# Editing an antibody Fv against a Rahnella NirD/YgiW/YdeI protein

The starting design is an antibody Fv modelled across several strands and loops of a NirD/YgiW/YdeI family stress tolerance protein from Rahnella. All structures and binding outcomes here come from computation, with nothing measured.

Target: MVKKSALLIMLFPMFALANHSHTREVTVAQAKTLRDDARVMLTGKIISYAGDDDRYWFQDSTGKIRIDVDDDDDDDERRLIGKTVHIIGDVDKDDGRVEIDVDHVVVGN

Starting design: VH: QVQLQHSGGGLEQPGGSLRISCAASGFIFSEYTMSWVRQAPGKGLQWVSTIYGDGSTTHYADSVRGRFTVSRDTSKNMVYLQMNSLRVEDTALYYCVKEDVINEFWGQGTLVTVSS VL: DIQMTQSPATLSVSPGETVTLSCRASQSVEGLLAWYRHKAGQAPMILVSGASLRASGAPARFSGSGYGTEFTLTITSLQSEDFAVYYCLQSEDDVDTFGQGTKVEVK

Structure prediction before any mutation:
Amino acid sequence: MVKKSALLIMLFPMFALANHSHTREVTVAQAKTLRDDARVMLTGKIISYAGDDDRYWFQDSTGKIRIDVDDDDDDDERRLIGKTVHIIGDVDKDDGRVEIDVDHVVVGN
Amino acid sequence: QVQLQHSGGGLEQPGGSLRISCAASGFIFSEYTMSWVRQAPGKGLQWVSTIYGDGSTTHYADSVRGRFTVSRDTSKNMVYLQMNSLRVEDTALYYCVKEDVINEFWGQGTLVTVSS
Amino acid sequence: DIQMTQSPATLSVSPGETVTLSCRASQSVEGLLAWYRHKAGQAPMILVSGASLRASGAPARFSGSGYGTEFTLTITSLQSEDFAVYYCLQSEDDVDTFGQGTKVEVK
């Protein structure tokens, strides 16, 4: 089942182990408070396109934030809308707006 | 199976207070945004309030901001709406909603009546 | 404040027809638009989220389209349960806003 419930529990042990690797998982709300270029990892859902290609609205339990996914693999043809994902990228603050410049996406369930 | 069980509705006077509740089961409660939506008699749907999964963020419709407070208790899997300074126009059927991008689950609603 | 305007206000149609409902936002909401069916005596049911993502419980005859300010819901081959009120909802800002509804009724 691509739905949320069973697989989310199995993914969280990996999060506990990552606490020793200098990787920090943050929420959308926390990411908005970080400085420009901060390196972050988030878990949430991609809920719609957000303007240009490869830009999306990403939502978790704390809010929503625009993400820019640098994915040059057109042959992947993965549709990210509606997927639960783990993203890794950098906070991008520009003129009062906060986004995540994503360079790594893992589709989870 | 997602279940949302309402309680706490009833009759109040203008200026009074009432707390309505929603008991959630069948999902990992703390991972999901919960909302309140209402429908006054003969009217359309109106969003009232949203509370995000960790409780850190709340949002309110202008018509209730400052009077209503949404909260959640993760240990009891409960969502609450504390309604203060009630007005006749707050009379409505109040729905608790589990939000998700692809799916939403709605409770059956609880009726709040505000009249002299 | 973002205002959502649905049209038509009421639509009288026969079972089996294909209909298109419209929702307009006063400013861009990008793709942050959902559609709901609300039958009397039942809780509302989400049909579409993200403007075009059909909810998993929604029948395949429902499809959504649009981006920015103009959105449509298409219902092919109307069934008896589709005679109901339909709402759009924007969630681009911190306050969610329903449109006023379109009533679809039997002719």

Numbering is sequential along each chain. Residues labelled heavy or light belong to the binder.

Heavy Tyr52 lies against target Ser61, Thr62 and Gly63, heavy Gly53 makes a backbone hydrogen bond with target Ser61, and heavy Val101 rests on target Lys45 and Ile47. Light Leu32 sits against target Ile47, Trp57 and Lys64, while light Glu30 hydrogen-bonds to target Trp57 and forms a salt bridge with Arg66.

Each design is compared with the parent sequence, meaning the best so far.

## Heavy Y52L and light G31Q

Against the parent sequence, heavy Y52L with light G31Q loses heavily on predicted affinity. No reliable pose emerges. Leucine removes the ring covering target Ser61 to Gly63, and glutamine adds bulk where glycine skims target Ser48 and Tyr49. Either could be responsible.

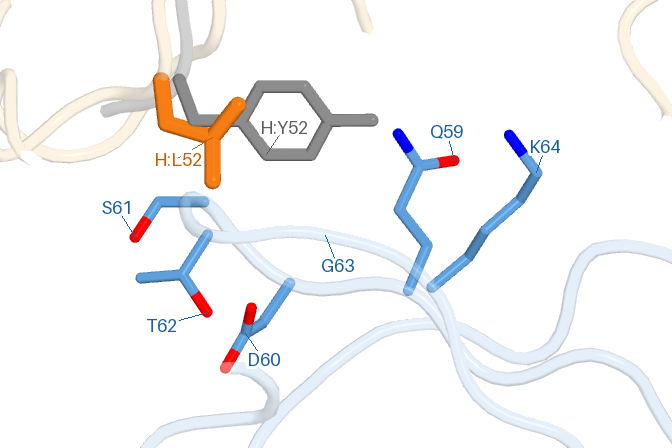
Heavy Y52L overlaid on the parent pose by target Gln59 to Lys64, with the old side chain gray, the new orange and the target blue. Each close-up shows one of several predicted models, with close polar atoms joined by dashes; only those that persist from model to model count as bonds in the text.

## Light G50D and L53W

As far as predicted binding goes, light G50D with L53W is strongly detrimental. Light Gly50 grazes target Ile47 and Ser48, and light Leu53 leans on target Ile81. Both replacements are larger, so crowding is plausible, but the variant cannot be placed with confidence.

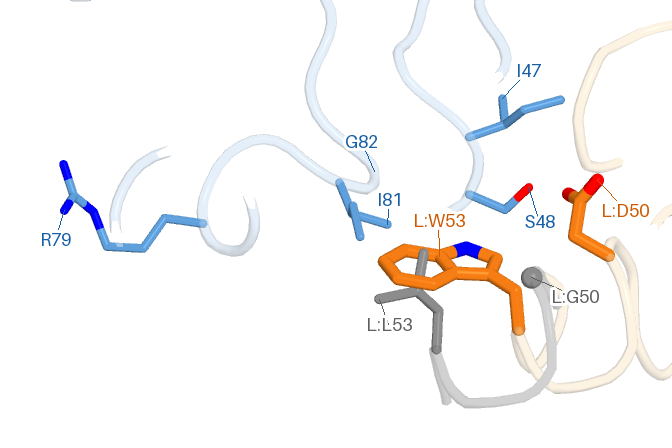
Light G50D and L53W with target Ile47, Ser48 and Ile81.

## Light L32Y

If light L32Y is applied, binding is expected to drop sharply. The leucine nestles among target Ile47, Trp57 and Lys64, whereas the tyrosine variant finds no dependable pose. A long, rigid ring probably overfills that space.

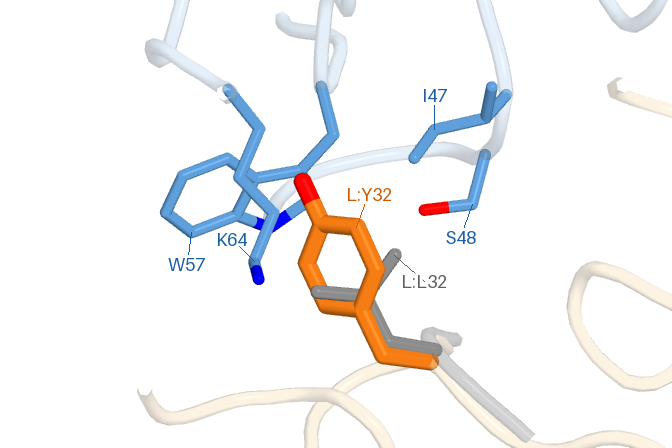
Light L32Y overlaid on the parent pose by target Ile47, Trp57 and Lys64.

## Heavy T33S and light L32V

Heavy T33S with light L32V roughly ties the parent sequence on predicted affinity and is not kept. The Fv sits differently, though. Heavy residue 33 trades a glancing contact with target Ser61 for a hydrogen bond to Asp37, and light Val32 meets target Leu34 and Arg35. The tie therefore says little about valine at the original site.

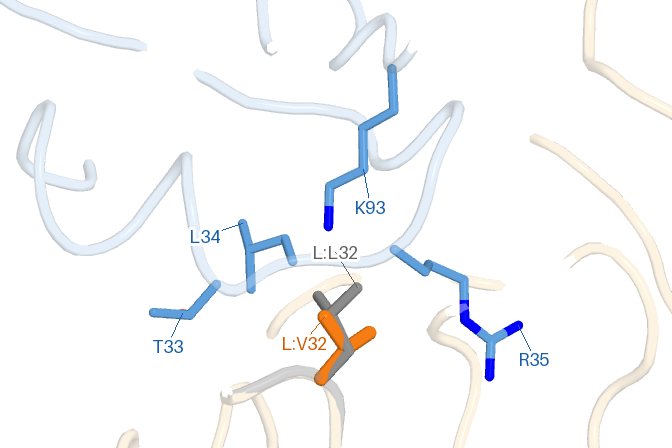
Light L32V by target Leu34 and Arg35, with the old binder overlaid on the new pose.

## Light S56L

For predicted binding, light S56L is detrimental. The serine has no lasting hold on the target, and the variant has no trustworthy pose, so the contacts offer no explanation.

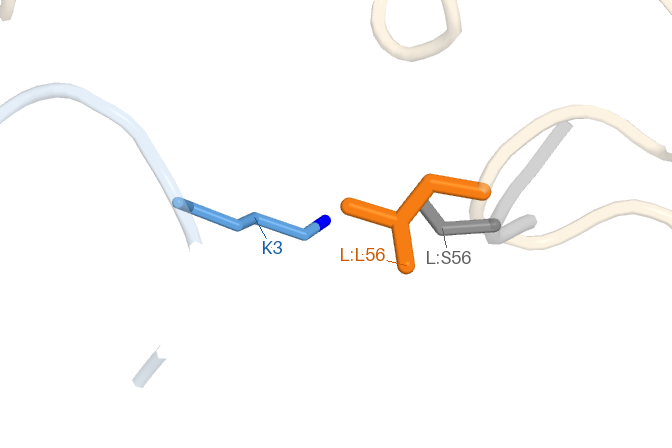
Light S56L overlaid on the parent pose, with target Lys3.

## Heavy I102R

With heavy I102R, binding is predicted to go up, and this becomes the parent sequence. The isoleucine makes no consistent contact, while arginine just reaches target Gly82. Light Tyr67 also settles against target Gly51. Positive charge may suit this acid-rich target, although no new salt bridge appears.

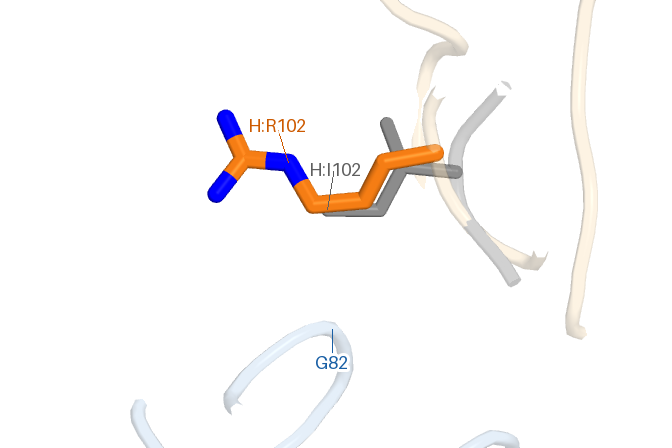
Heavy I102R with target Gly82.

## Light G50S

Against the parent sequence, light G50S loses badly on predicted affinity. The light contact with target Ile47 and Ser48 gives way to an uncertain pose. Since even serine fails, as the aspartate design does, this position probably needs glycine's small size or backbone freedom.

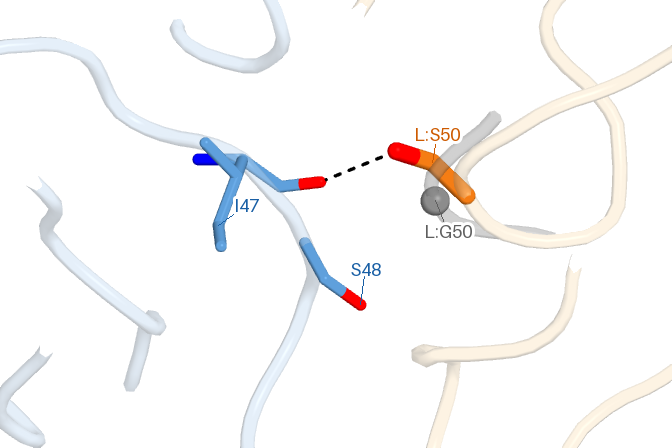
Light G50S with target Ile47 and Ser48.

## Heavy T57N and light E92Y

In terms of modelled binding, heavy T57N with light E92Y is beneficial, and both carry forward. Heavy Asn57 hydrogen-bonds to the backbone of target Thr62, where threonine had no regular partner. Light residue 92 goes from brushing target Lys64 to laying a ring against Trp57. Either new contact could supply the gain.

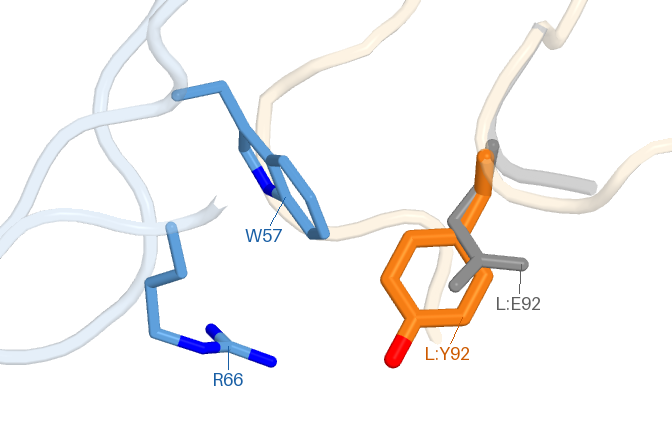
Light E92Y with target Trp57 and Arg66.

## Heavy S30H and Y52K

Apply heavy S30H and Y52K, and predicted binding falls steeply. The pose becomes unreliable. Heavy Ser30 only grazes target Ser61, so the likelier cost is swapping tyrosine's flat cover over that loop for a flexible, charged lysine.

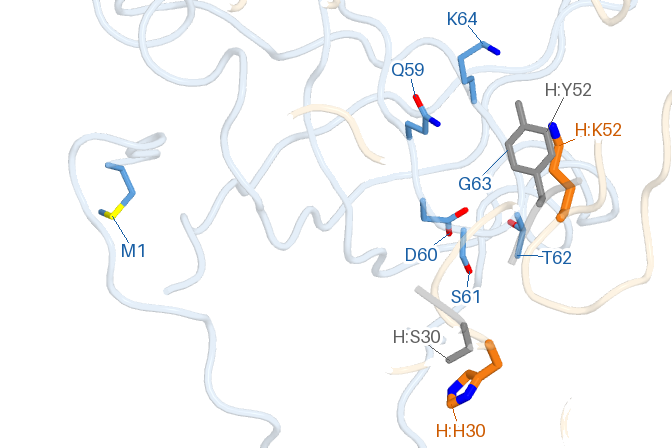
Heavy S30H and Y52K with target Gln59 to Lys64.

## Heavy S30R and Y52W

The heavy S30R and Y52W variant loses to the parent sequence on predicted affinity. Arginine skims target Ser61 just as serine does. Tryptophan keeps the loop contacts and adds target Gln59. Contact with target Gly82 passes from heavy Val101 to light Leu53, so the bigger ring may be nudging the fit.

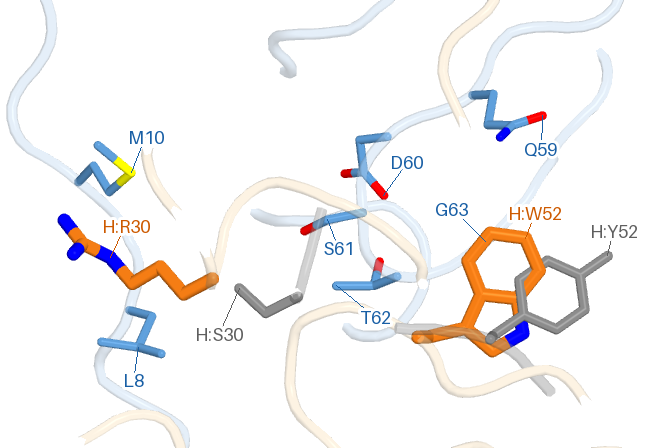
Heavy S30R and Y52W with target Gln59 to Gly63.

## Heavy E31Q and Y52Q

As far as predicted binding goes, heavy E31Q with Y52Q is detrimental. Heavy Gln31 and Thr33 gain hydrogen bonds to target Ser61, and heavy Gln52 bonds to the target Gly63 backbone. However, of tyrosine's packing partners only target Thr62 remains, and heavy Val101 leaves target Gly82. The added bonds apparently cannot replace the lost packing.

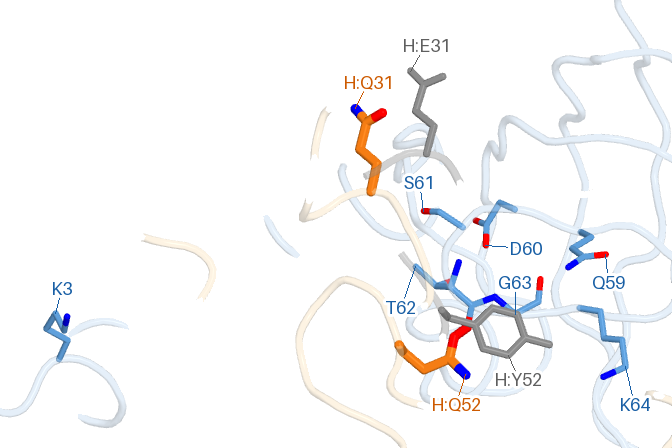
Heavy E31Q and Y52Q with target Gln59 to Lys64.

## Light G31T

If light G31T is applied, expected binding goes far down. Glycine passes close to target Ser48 and Tyr49, and with threonine no convincing pose remains. Together with the glutamine design, this suggests little room for a side chain.

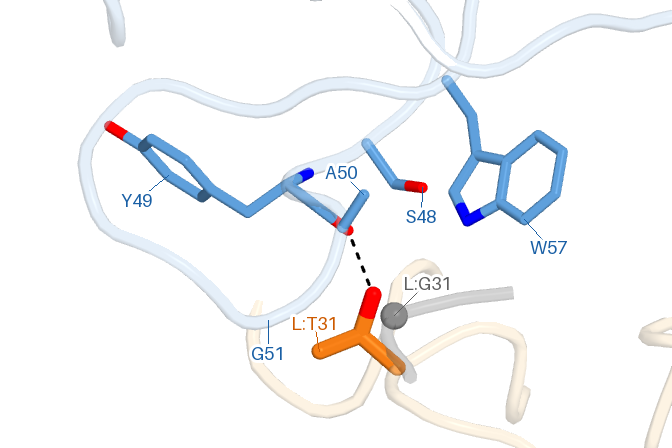
Light G31T with target Ser48 to Gly51 and Trp57.

## Heavy G53Q and D100T

Against the parent sequence, heavy G53Q with D100T loses on predicted affinity. Heavy Gln53 rests on target Thr62 in place of glycine's backbone bond to Ser61, and heavy Thr100 gives up aspartate's salt bridge with target Lys45. The pose shifts and heavy Tyr52 comes off its loop. New contacts from heavy Glu31 and Tyr32 to target Ser61 seem not to compensate.

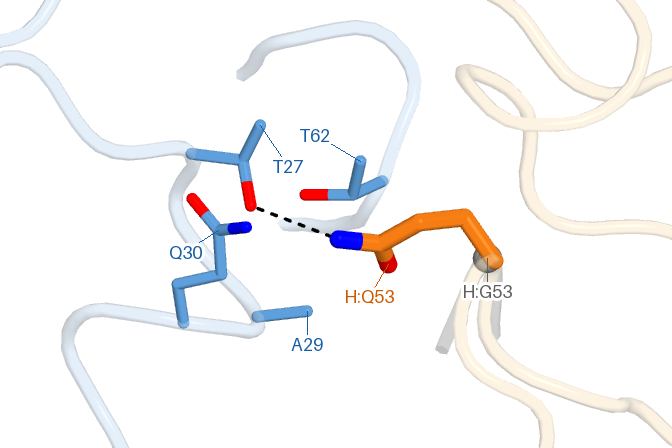
Heavy G53Q by target Thr62, with the old binder overlaid on the new pose.

## Heavy T33I

For computed binding, heavy T33I is beneficial and joins the parent sequence. Threonine only brushes target Gln59 and Asp60, whereas isoleucine fits against Gln59 and Ser61, probably filling a gap. Light Tyr92 also gains a backbone hydrogen bond to target Lys64.

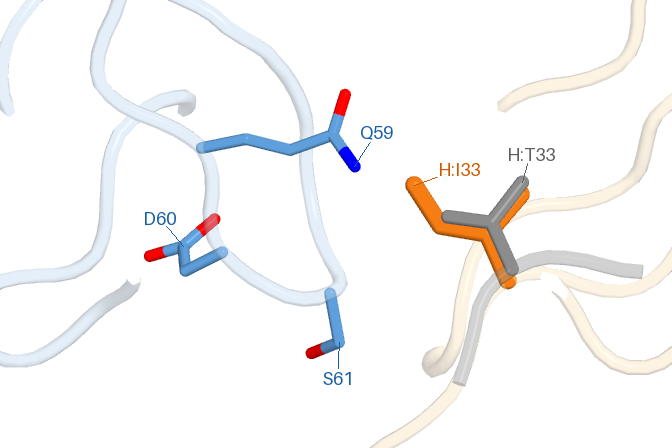
Heavy T33I with target Gln59, Asp60 and Ser61.

## Heavy N57Y

With heavy N57Y, binding is predicted to go down a long way. Asparagine by now only grazes target Thr62, and tyrosine reaches to target Ala29 instead. Heavy Val101 loses target Gly82, and light Tyr92 loses its bond to target Lys64. The bulky ring may disturb the seating of both chains.

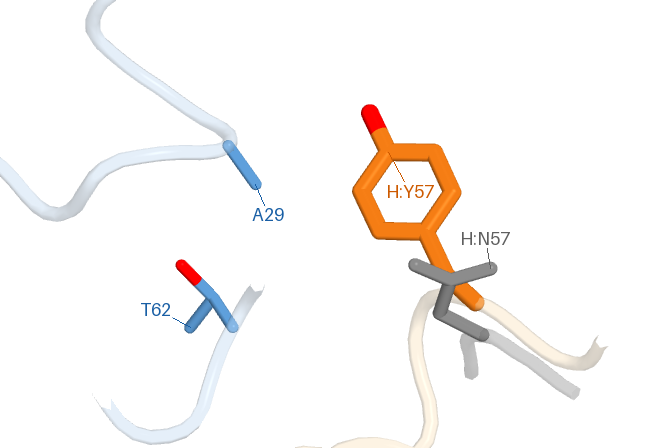
Heavy N57Y with target Ala29 and Thr62.

## Heavy D100Q

The heavy D100Q variant loses to the parent sequence on predicted affinity. The salt bridge with target Lys45 fades to a faint touch, and heavy Val101 slips off target Gly82. Threonine also drops this bridge, so the negative charge probably matters.

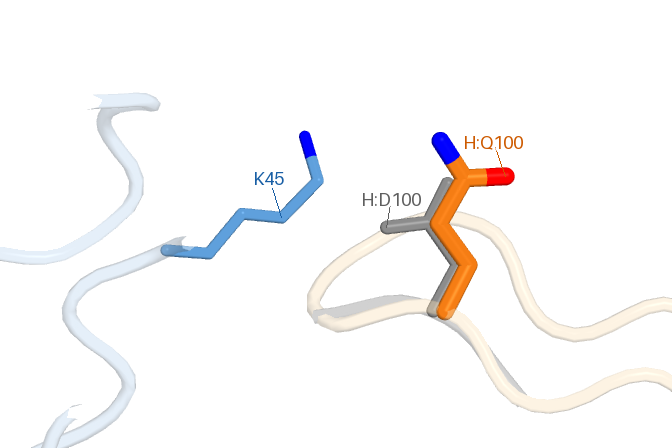
Heavy D100Q with target Lys45.

## Heavy E31K and E99V

As far as modelled binding goes, heavy E31K with E99V is beneficial, and both are kept. Contacts do not explain it: heavy residue 31 still skims target Ser61, and heavy residue 99 still has no stable partner. Shedding two negative charges and adding a positive one may ease repulsion from the acidic target.

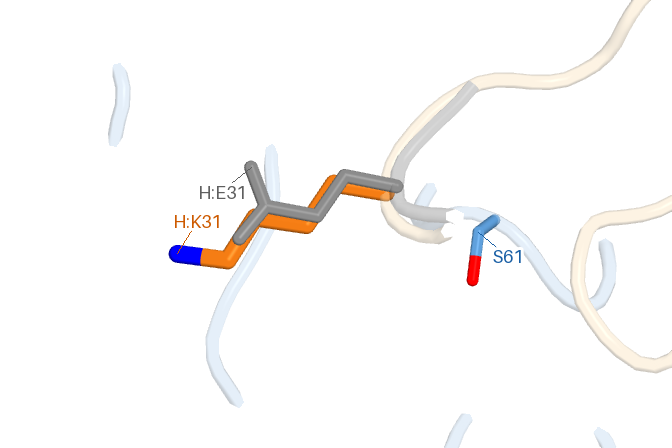
Heavy E31K with target Ser61.

## Light L53N and Y92E

If light L53N and Y92E are applied, expected binding plunges. Asparagine still meets target Ile81, but offers it a polar surface. Glutamate keeps the backbone bond to target Lys64 while losing tyrosine's contact with Trp57 and hydrogen bond to Arg66. That points toward the tyrosine, though neither edit is tested alone.

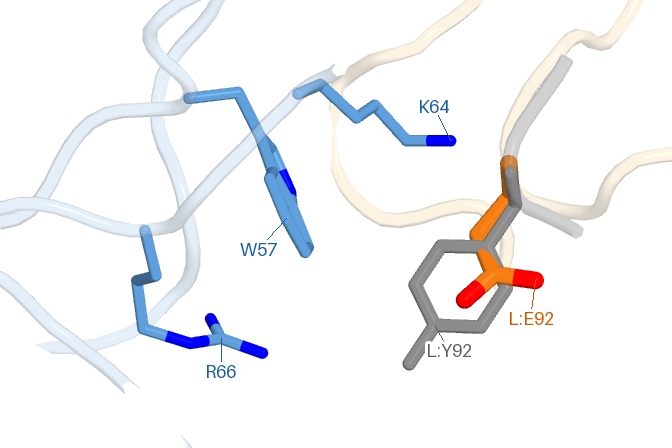
Light Y92E with target Trp57, Lys64 and Arg66.

## The overall best design

The best design carries heavy E31K, T33I, T57N, E99V and I102R, plus light E92Y. It is predicted to bind far better than the start, with a confidently modelled interface.

Final design: VH: QVQLQHSGGGLEQPGGSLRISCAASGFIFSKYIMSWVRQAPGKGLQWVSTIYGDGSNTHYADSVRGRFTVSRDTSKNMVYLQMNSLRVEDTALYYCVKVDVRNEFWGQGTLVTVSS VL: DIQMTQSPATLSVSPGETVTLSCRASQSVEGLLAWYRHKAGQAPMILVSGASLRASGAPARFSGSGYGTEFTLTITSLQSEDFAVYYCLQSYDDVDTFGQGTKVEVK

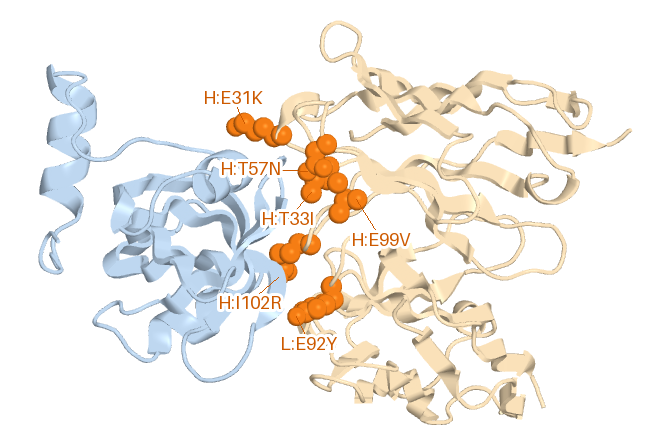
The whole final complex, with the target pale blue, the binder pale orange and changed side chains as orange spheres.

## What this target wants

Around target Gln59 to Gly63, the predictions favor hydrophobic packing from heavy Ile33 and Tyr52, with heavy Gly53 supplying a backbone bond. Every replacement of heavy Tyr52 fares worse, though always alongside another edit. Target Lys45 appears to want the acid of heavy Asp100, with heavy Val101 and Arg102 covering nearby Gly82.

Around target Trp57, the favored arrangement is aliphatic light Leu32, aromatic light Tyr92 and acidic light Glu30, which pairs with target Arg66. Light Leu53 gives target Ile81 a nonpolar partner.

The predictions argue against adding side chains at light Gly31 or Gly50, putting tyrosine at light 32 or heavy 57, or placing leucine at light 56. More tentatively, they favor less negative charge on the heavy loops, provided the salt bridge to target Lys45 stays.